Scientist: How does a small protein grip a site that mixes greasy side chains, exposed backbone and charged loops? The target is propanediol dehydratase from Enterococcus, and the binder is an 83-residue minibinder.

The target sequence is: MVVSDFSIRPQIFIYVTDEKLTATIEYLLYGIEEEGIPYQIVAVSAQEAVAAAYEAAKTSSLSTGVGCDGQKVVLHYKNLAPNQPYLVIDRYQTVSKKQLKAFGSNCARLVKRIPFKDLEENE

The starting binder is: MRVRIVEADGASSDIQDIAKRLAIQLAPDEVPDDAEVFLELHRDDDGNFYAELYDEDGNEIQDFPVPKGNVSLPEWLRRRRRR

Folding the sequences together gives this model.
Amino acid sequence: MVVSDFSIRPQIFIYVTDEKLTATIEYLLYGIEEEGIPYQIVAVSAQEAVAAAYEAAKTSSLSTGVGCDGQKVVLHYKNLAPNQPYLVIDRYQTVSKKQLKAFGSNCARLVKRIPFKDLEENE
Amino acid sequence: MRVRIVEADGASSDIQDIAKRLAIQLAPDEVPDDAEVFLELHRDDDGNFYAELYDEDGNEIQDFPVPKGNVSLPEWLRRRRRR
């Protein structure tokens, strides 16, 4: 009868500053899922995405966190300086679905320690 | 810790600077503050980089992906405003 172990499973934590924001990162989530790394989304009262991502990274047993505040999506890692995240997409709701999915893939690729996909769209 | 790039595989100075910063920040606590470490950058067929970090004895310390830069503006703002 062991049910509580789900809270310590290796996973990327995704902190959103409003639960409604989860719908805005659907393609980011597809990117993570495509790479096969588990994740959990948590609504938090953080003020902005960089701080949220850092806290998520510190909570994650994979040391990898994502923050979303409606303007930015941020990939962070627990060893980094709090104000120097790994990747940022500013104004992420204006970028292509392909770019957002590539960002999600890169969150998982950091965990796997493999090369990132290119976020820049040539056209 | 001092990071010396010994293989850049065509990486720009911006990418090399990012890789050095990441090497310092991601280094395990076991690496001494005064150590010299050696960084190899490797480029894949799509032009994306990853880094391998070695100590003076040639032991791998760690590897990590290297971003080309952050996407900090929407696409229309990255174009010059007058165009």

Colleague: It has to cover nonpolar surface while giving partners to the polar groups it buries. Here the binder starts with a helix against the target's Tyr77, Leu80 and Tyr86, and with strands and a loop along the target's Arg113 to Glu120. All structures and binding effects are computer predictions rather than measurements.

Scientist: What happens to binding if we change the binder's Leu22 to Arg?

Colleague: It is predicted to fall sharply. Leu22, in the first helix, rests against the target's Tyr86. With arginine, no reliable bound arrangement emerges, so its contacts are unknown. A long, charged side chain probably suits this aromatic patch poorly.

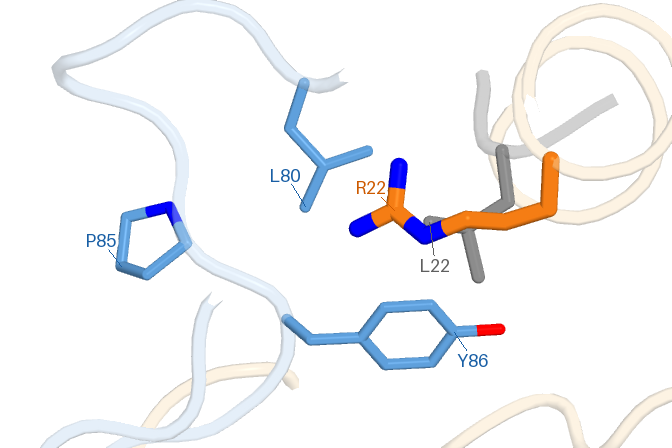
Leu22 to Arg, with the old side chain in gray, the new one in orange, and the target's Leu80, Pro85 and Tyr86 in blue. These views use one predicted model apiece and draw its polar contacts as dashes; the text follows the consensus of the predictions, so the two can differ.

Scientist: Should I prioritize Pro74 to Ser when choosing binders to make?

Colleague: No, predicted binding falls. This loop proline lies against the target's Arg91, whereas serine makes no lasting contact and the binder shifts. Proline offers a nonpolar ring and restricts the backbone, and losing either could matter.

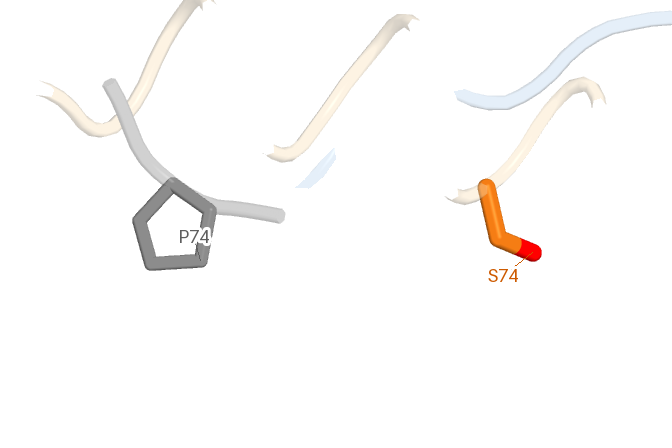
Pro74 to Ser, with the old binder overlaid on the new pose.

Scientist: If we changed Ser72 to Asn, would you call the result stronger or weaker?

Colleague: Stronger, by prediction. In the same loop, serine only grazes the target's Val88 and Asp90. Asparagine hydrogen-bonds to the backbone of the target's Asp90 and Arg91 and to Thr94, and touches Val95, while its own backbone also bonds to Arg91. Its longer reach and an amide that both donates and accepts hydrogen bonds plausibly explain the gain. This mutant becomes the parent sequence.

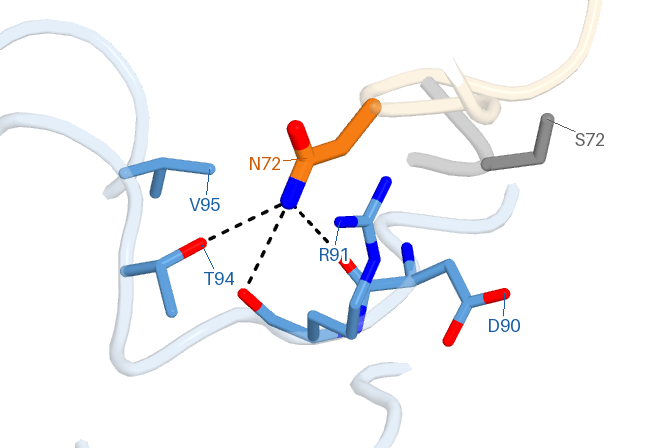
Ser72 to Asn, with the target's Asp90, Arg91, Thr94 and Val95.

Scientist: Is the Val3 to Ile mutant stronger or weaker than that parent sequence?

Colleague: Neither, it is modelled as about on par. Position 3, in the first strand, has no steady contact with the target in either form. The binder's Tyr50 picks up a contact with the target's Arg113, without evident benefit, so we keep valine.

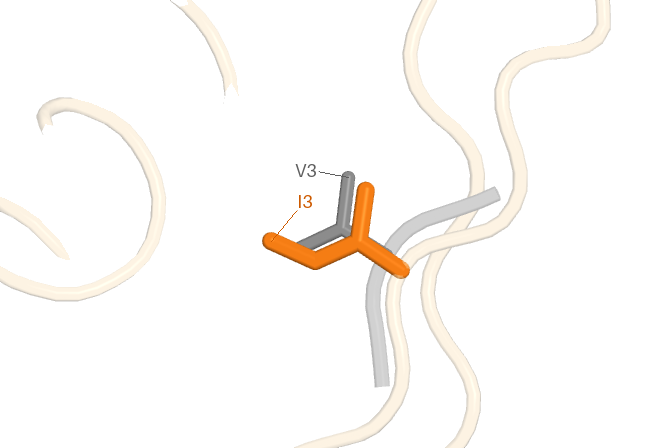
Val3 to Ile, with no target residue near enough to show.

Scientist: What does Tyr50 to Leu do to binding?

Colleague: It likely goes up. From the third strand, tyrosine contacts the target's Pro115, while leucine reaches both Ile114 and Pro115. A branched aliphatic side chain may fit this nonpolar pair better than a flat ring. Nearby, the binder's Asn48 trades contact with the target's Asp118 for contact with Phe116, and Asn72 now leans on the target's Asp90. Leu50 joins Asn72 in the parent sequence.

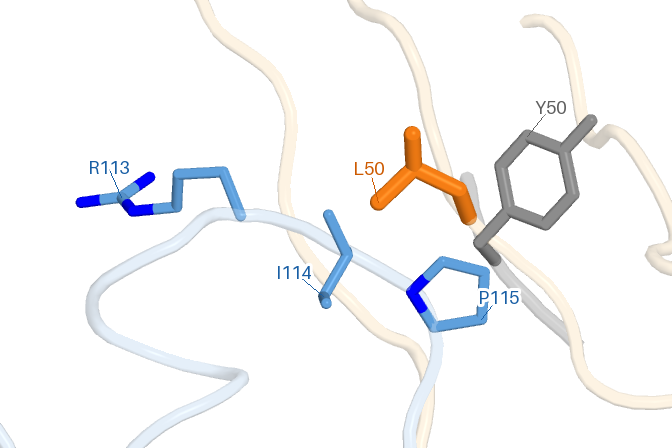
Tyr50 to Leu, with the target's Arg113, Ile114 and Pro115.

Scientist: Does Asn70 to Ser deserve priority?

Colleague: Yes, predicted binding rises. This loop asparagine touches the target's Val88 and hydrogen-bonds to its backbone. Serine instead bonds through its own backbone to the target's Glu120, and the binder's Asn72 takes over from Val71 in pairing with the Val88 backbone. The binder's Pro67 gains contact with the target's Leu87 and Leu26 bonds to Asn79, while Gln25 lets go of Leu80 and Gln84. The smaller side chain may let the loop settle differently. We carry Ser70 forward too.

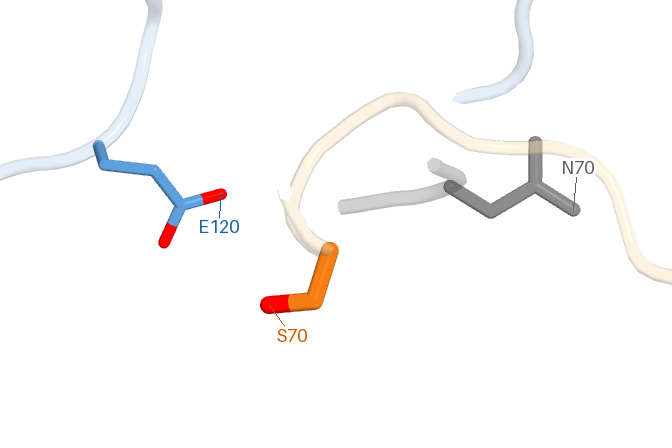
Asn70 to Ser, with the target's Glu120 and the old binder overlaid on the new pose.

Scientist: Would changing Phe49 to Tyr give a stronger or weaker binder?

Colleague: A weaker one, in the model. Both rings, on the third strand, only brush the target's Pro115, yet the binder moves. Its Asn72 loses the target's Val88 and Leu119, and its Pro74 loses Pro85, although Gln25 regains its contacts. The contacts at position 49 don't explain why a hydroxyl causes this.

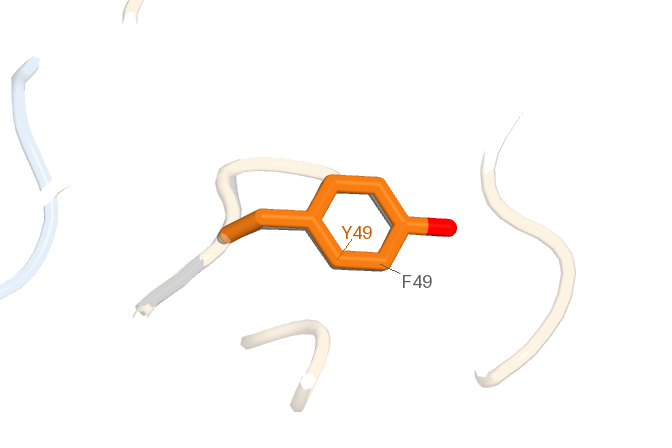
Phe49 to Tyr, with no target residue close enough to draw.

Scientist: How does Asp63 to Pro compare with the parent sequence?

Colleague: Predicted binding is about level. This fourth-strand residue hydrogen-bonds to the target's Arg113 through its backbone, and proline preserves that bond, so the acidic side chain seems dispensable. The binder's Trp76 loses a bond to the target's Gln84 backbone at no clear cost. Asp63 stays.

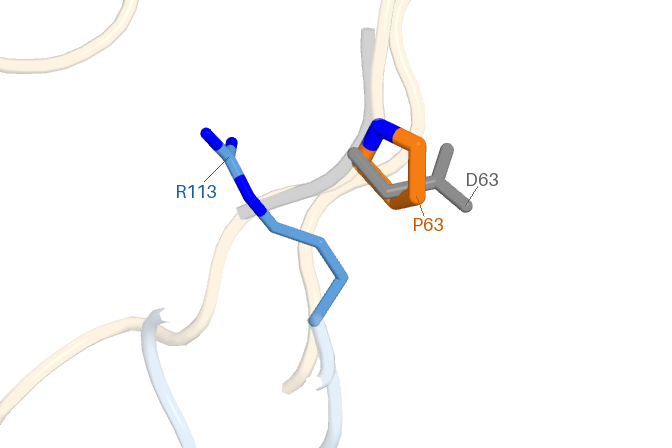
Asp63 to Pro, with the target's Arg113.

Scientist: What happens to binding with Leu22 to Glu?

Colleague: It likely drops a long way. Glutamate gives up leucine's contact with the target's Tyr86 and only skims Leu80. The binder's Pro74 also loses the target's Pro85 and Tyr86, and Asn72 loses Leu119. Since both charges fare badly here, I infer that the position needs a nonpolar side chain.

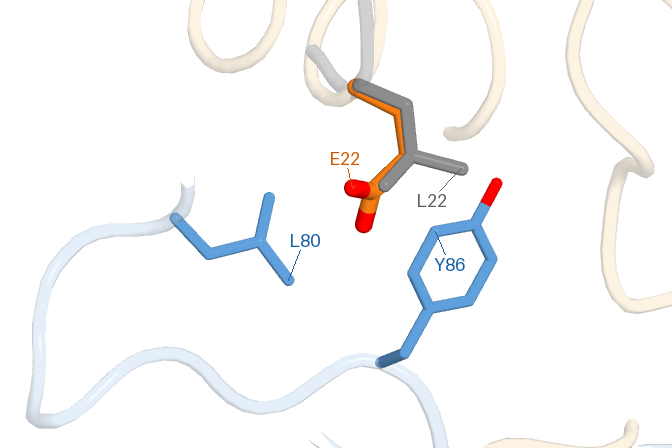
Leu22 to Glu, with the target's Leu80 and Tyr86.

Scientist: Should Ala8 to Asp be high on my list?

Colleague: There is no particular reason, as computed binding hardly changes. Neither residue at this loop position makes sustained contact with the target, which is probably why the added charge is tolerated. The parent sequence stands.

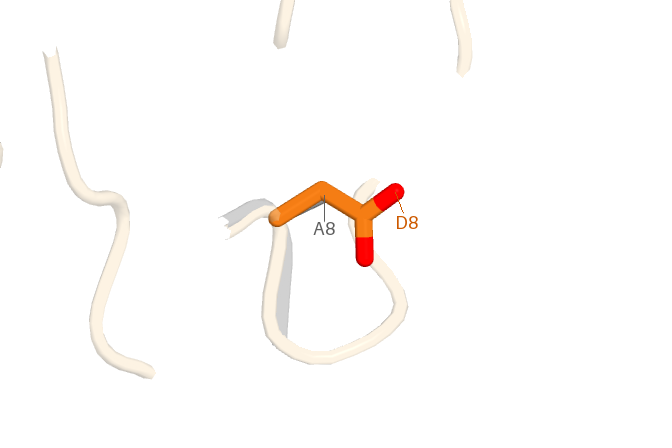
Ala8 to Asp, with no target residue within drawing range.

Scientist: If we changed Pro65 to His, would the result be stronger or weaker?

Colleague: Much weaker, the prediction says. Pro65, on the fourth strand, nestles among the target's Tyr86, Leu110, Pro115 and Phe116, and its backbone hydrogen-bonds to Tyr86. The histidine mutant yields no trustworthy pose. A larger, more polar ring probably cannot fit that hydrophobic hollow, and it also lacks proline's backbone restraint.

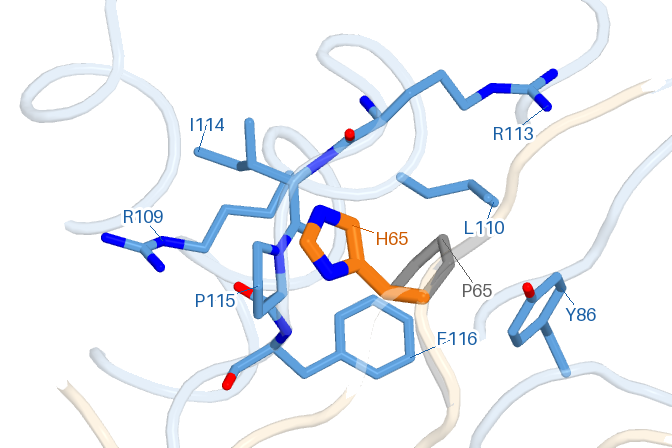
Pro65 to His, overlaid on the earlier pose, with the target's Tyr86, Arg109, Leu110 and Arg113 through Phe116.

Scientist: Is Ile61 to Val stronger or weaker than the parent sequence?

Colleague: Neither, it is expected to bind comparably. Both residues sit on the fourth strand without consistently touching the target. The binder's Gln62 gains a hydrogen bond to the target's Arg113 and Gln25 touches Leu80, while Leu26 loses its bond to Asn79. These changes appear to balance or matter little, and Ile61 remains.

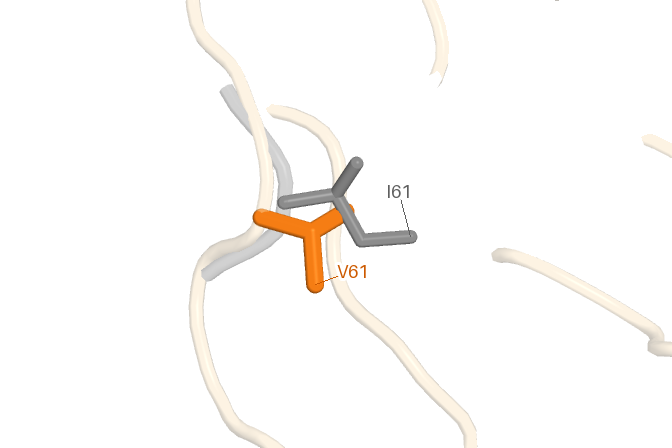
Ile61 to Val, with no target residue nearby to show.

Scientist: What becomes of binding with Lys68 to Thr?

Colleague: It likely stays put. This loop lysine lies against the target's Asp118 and forms a salt bridge with it. Threonine holds no steady contact, and the binder's Trp76 also comes off the target's Leu80. Salt bridges exposed to water often contribute little, which may be the case here. With nothing gained, we keep lysine.

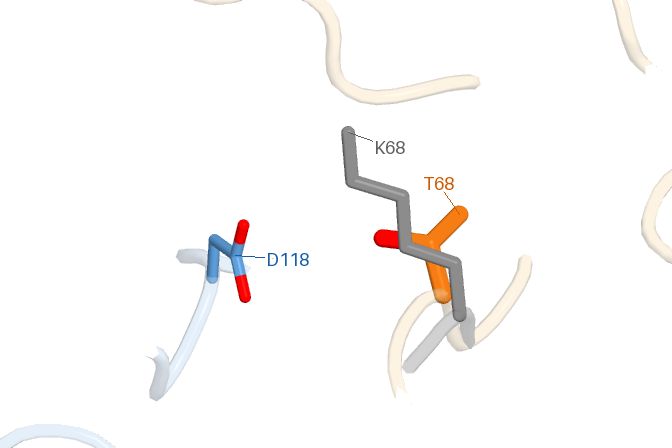
Lys68 to Thr, with the target's Asp118.

Scientist: Should I prioritize Pro67 to Ala?

Colleague: No, predicted binding falls steeply. This loop proline presses against the target's Leu87 and Phe116, whereas alanine hardly reaches Phe116. The binder shifts, its Leu26 loses the target's Tyr86 and Asn79, and the Lys68 salt bridge breaks. New contacts from Gln25 don't compensate. The ring probably both fills a nonpolar space and holds the loop in shape.

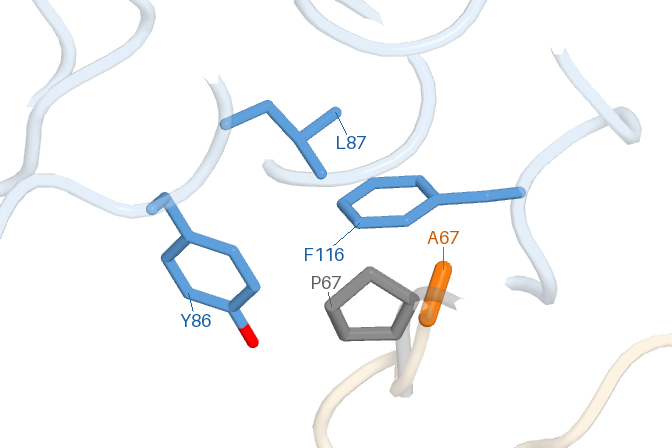
Pro67 to Ala, with the target's Tyr86, Leu87 and Phe116.

Scientist: Would you call Lys68 to Asn stronger or weaker?

Colleague: Far weaker, as modelled. The salt bridge to the target's Asp118 gives way to a backbone-to-backbone hydrogen bond with Arg113, and the binder is displaced, its Pro74 leaving the target's Leu87 and its Trp76 leaving Leu80. Threonine loses the bridge harmlessly, so that loss alone can't be the reason. Asparagine may favor a different loop shape, though the contacts don't establish that.

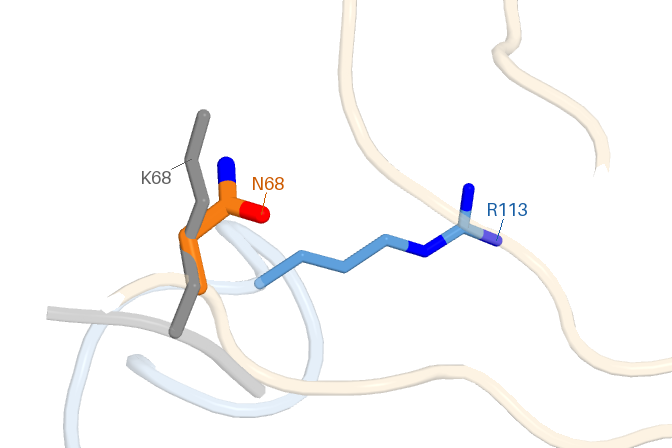
Lys68 to Asn, with the target's Arg113 and the old binder overlaid on the new pose.

Scientist: Is Val71 to Ile stronger or weaker than the parent sequence?

Colleague: Neither, the two are predicted to be about equal. This loop valine touches the target's Leu119 and Glu120, with a backbone hydrogen bond to the latter. Isoleucine retains only Leu119, which suggests the nonpolar contact is enough here. Valine stays.

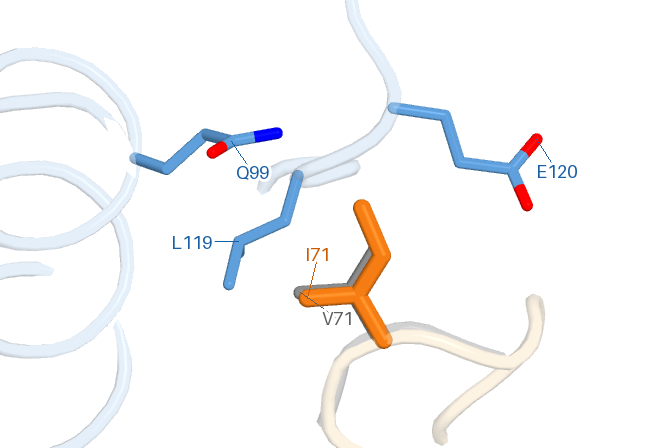
Val71 to Ile, with the target's Gln99, Leu119 and Glu120.

Scientist: Which design comes out best overall?

Colleague: The one with three replacements: Ser72 to Asn, Tyr50 to Leu and Asn70 to Ser. It is predicted to bind far better than the starting binder, and its interface is modelled with confidence.

Its sequence is: MRVRIVEADGASSDIQDIAKRLAIQLAPDEVPDDAEVFLELHRDDDGNFLAELYDEDGNEIQDFPVPKGSVNLPEWLRRRRRR

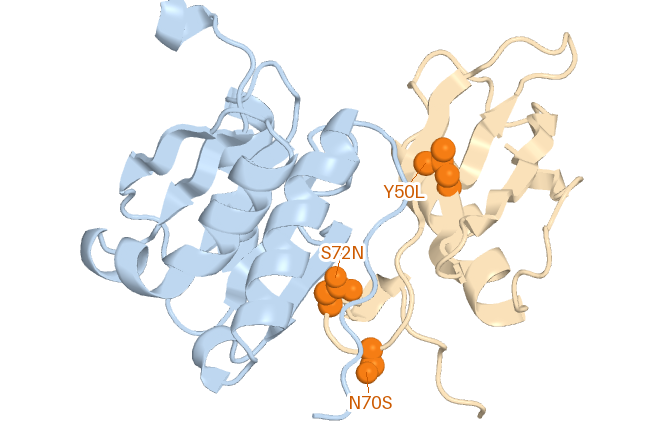
The final complex, with the target in pale blue, the binder in pale orange and the replaced side chains as orange spheres.

Scientist: So what does this target want from a binder?

Colleague: The predictions favor compact nonpolar side chains on its hydrophobic surface. That means the binder's Leu22 on the target's Tyr86, Pro65 among Tyr86, Leu110, Pro115 and Phe116, Pro67 on Leu87 and Phe116, and Leu50 on Ile114 and Pro115. The binder's Leu26 and Trp76 also cover the target's Leu80, though neither is varied here.

In the binder's loop, they favor a small serine at 70, valine or isoleucine at 71, asparagine at 72 and proline at 74. Asn72 ends up against the target's Leu87, Phe103 and Leu119, pairing with the Val88 backbone, so the hydrogen bonds it first makes don't persist. Pro74 ends up along the target's Pro85 to Val88.

The Lys68 salt bridge and the Asp63 side chain look optional. The predictions argue against charge at binder position 22, tyrosine at 49, asparagine at 68, and giving up the prolines at 65, 67 or 74.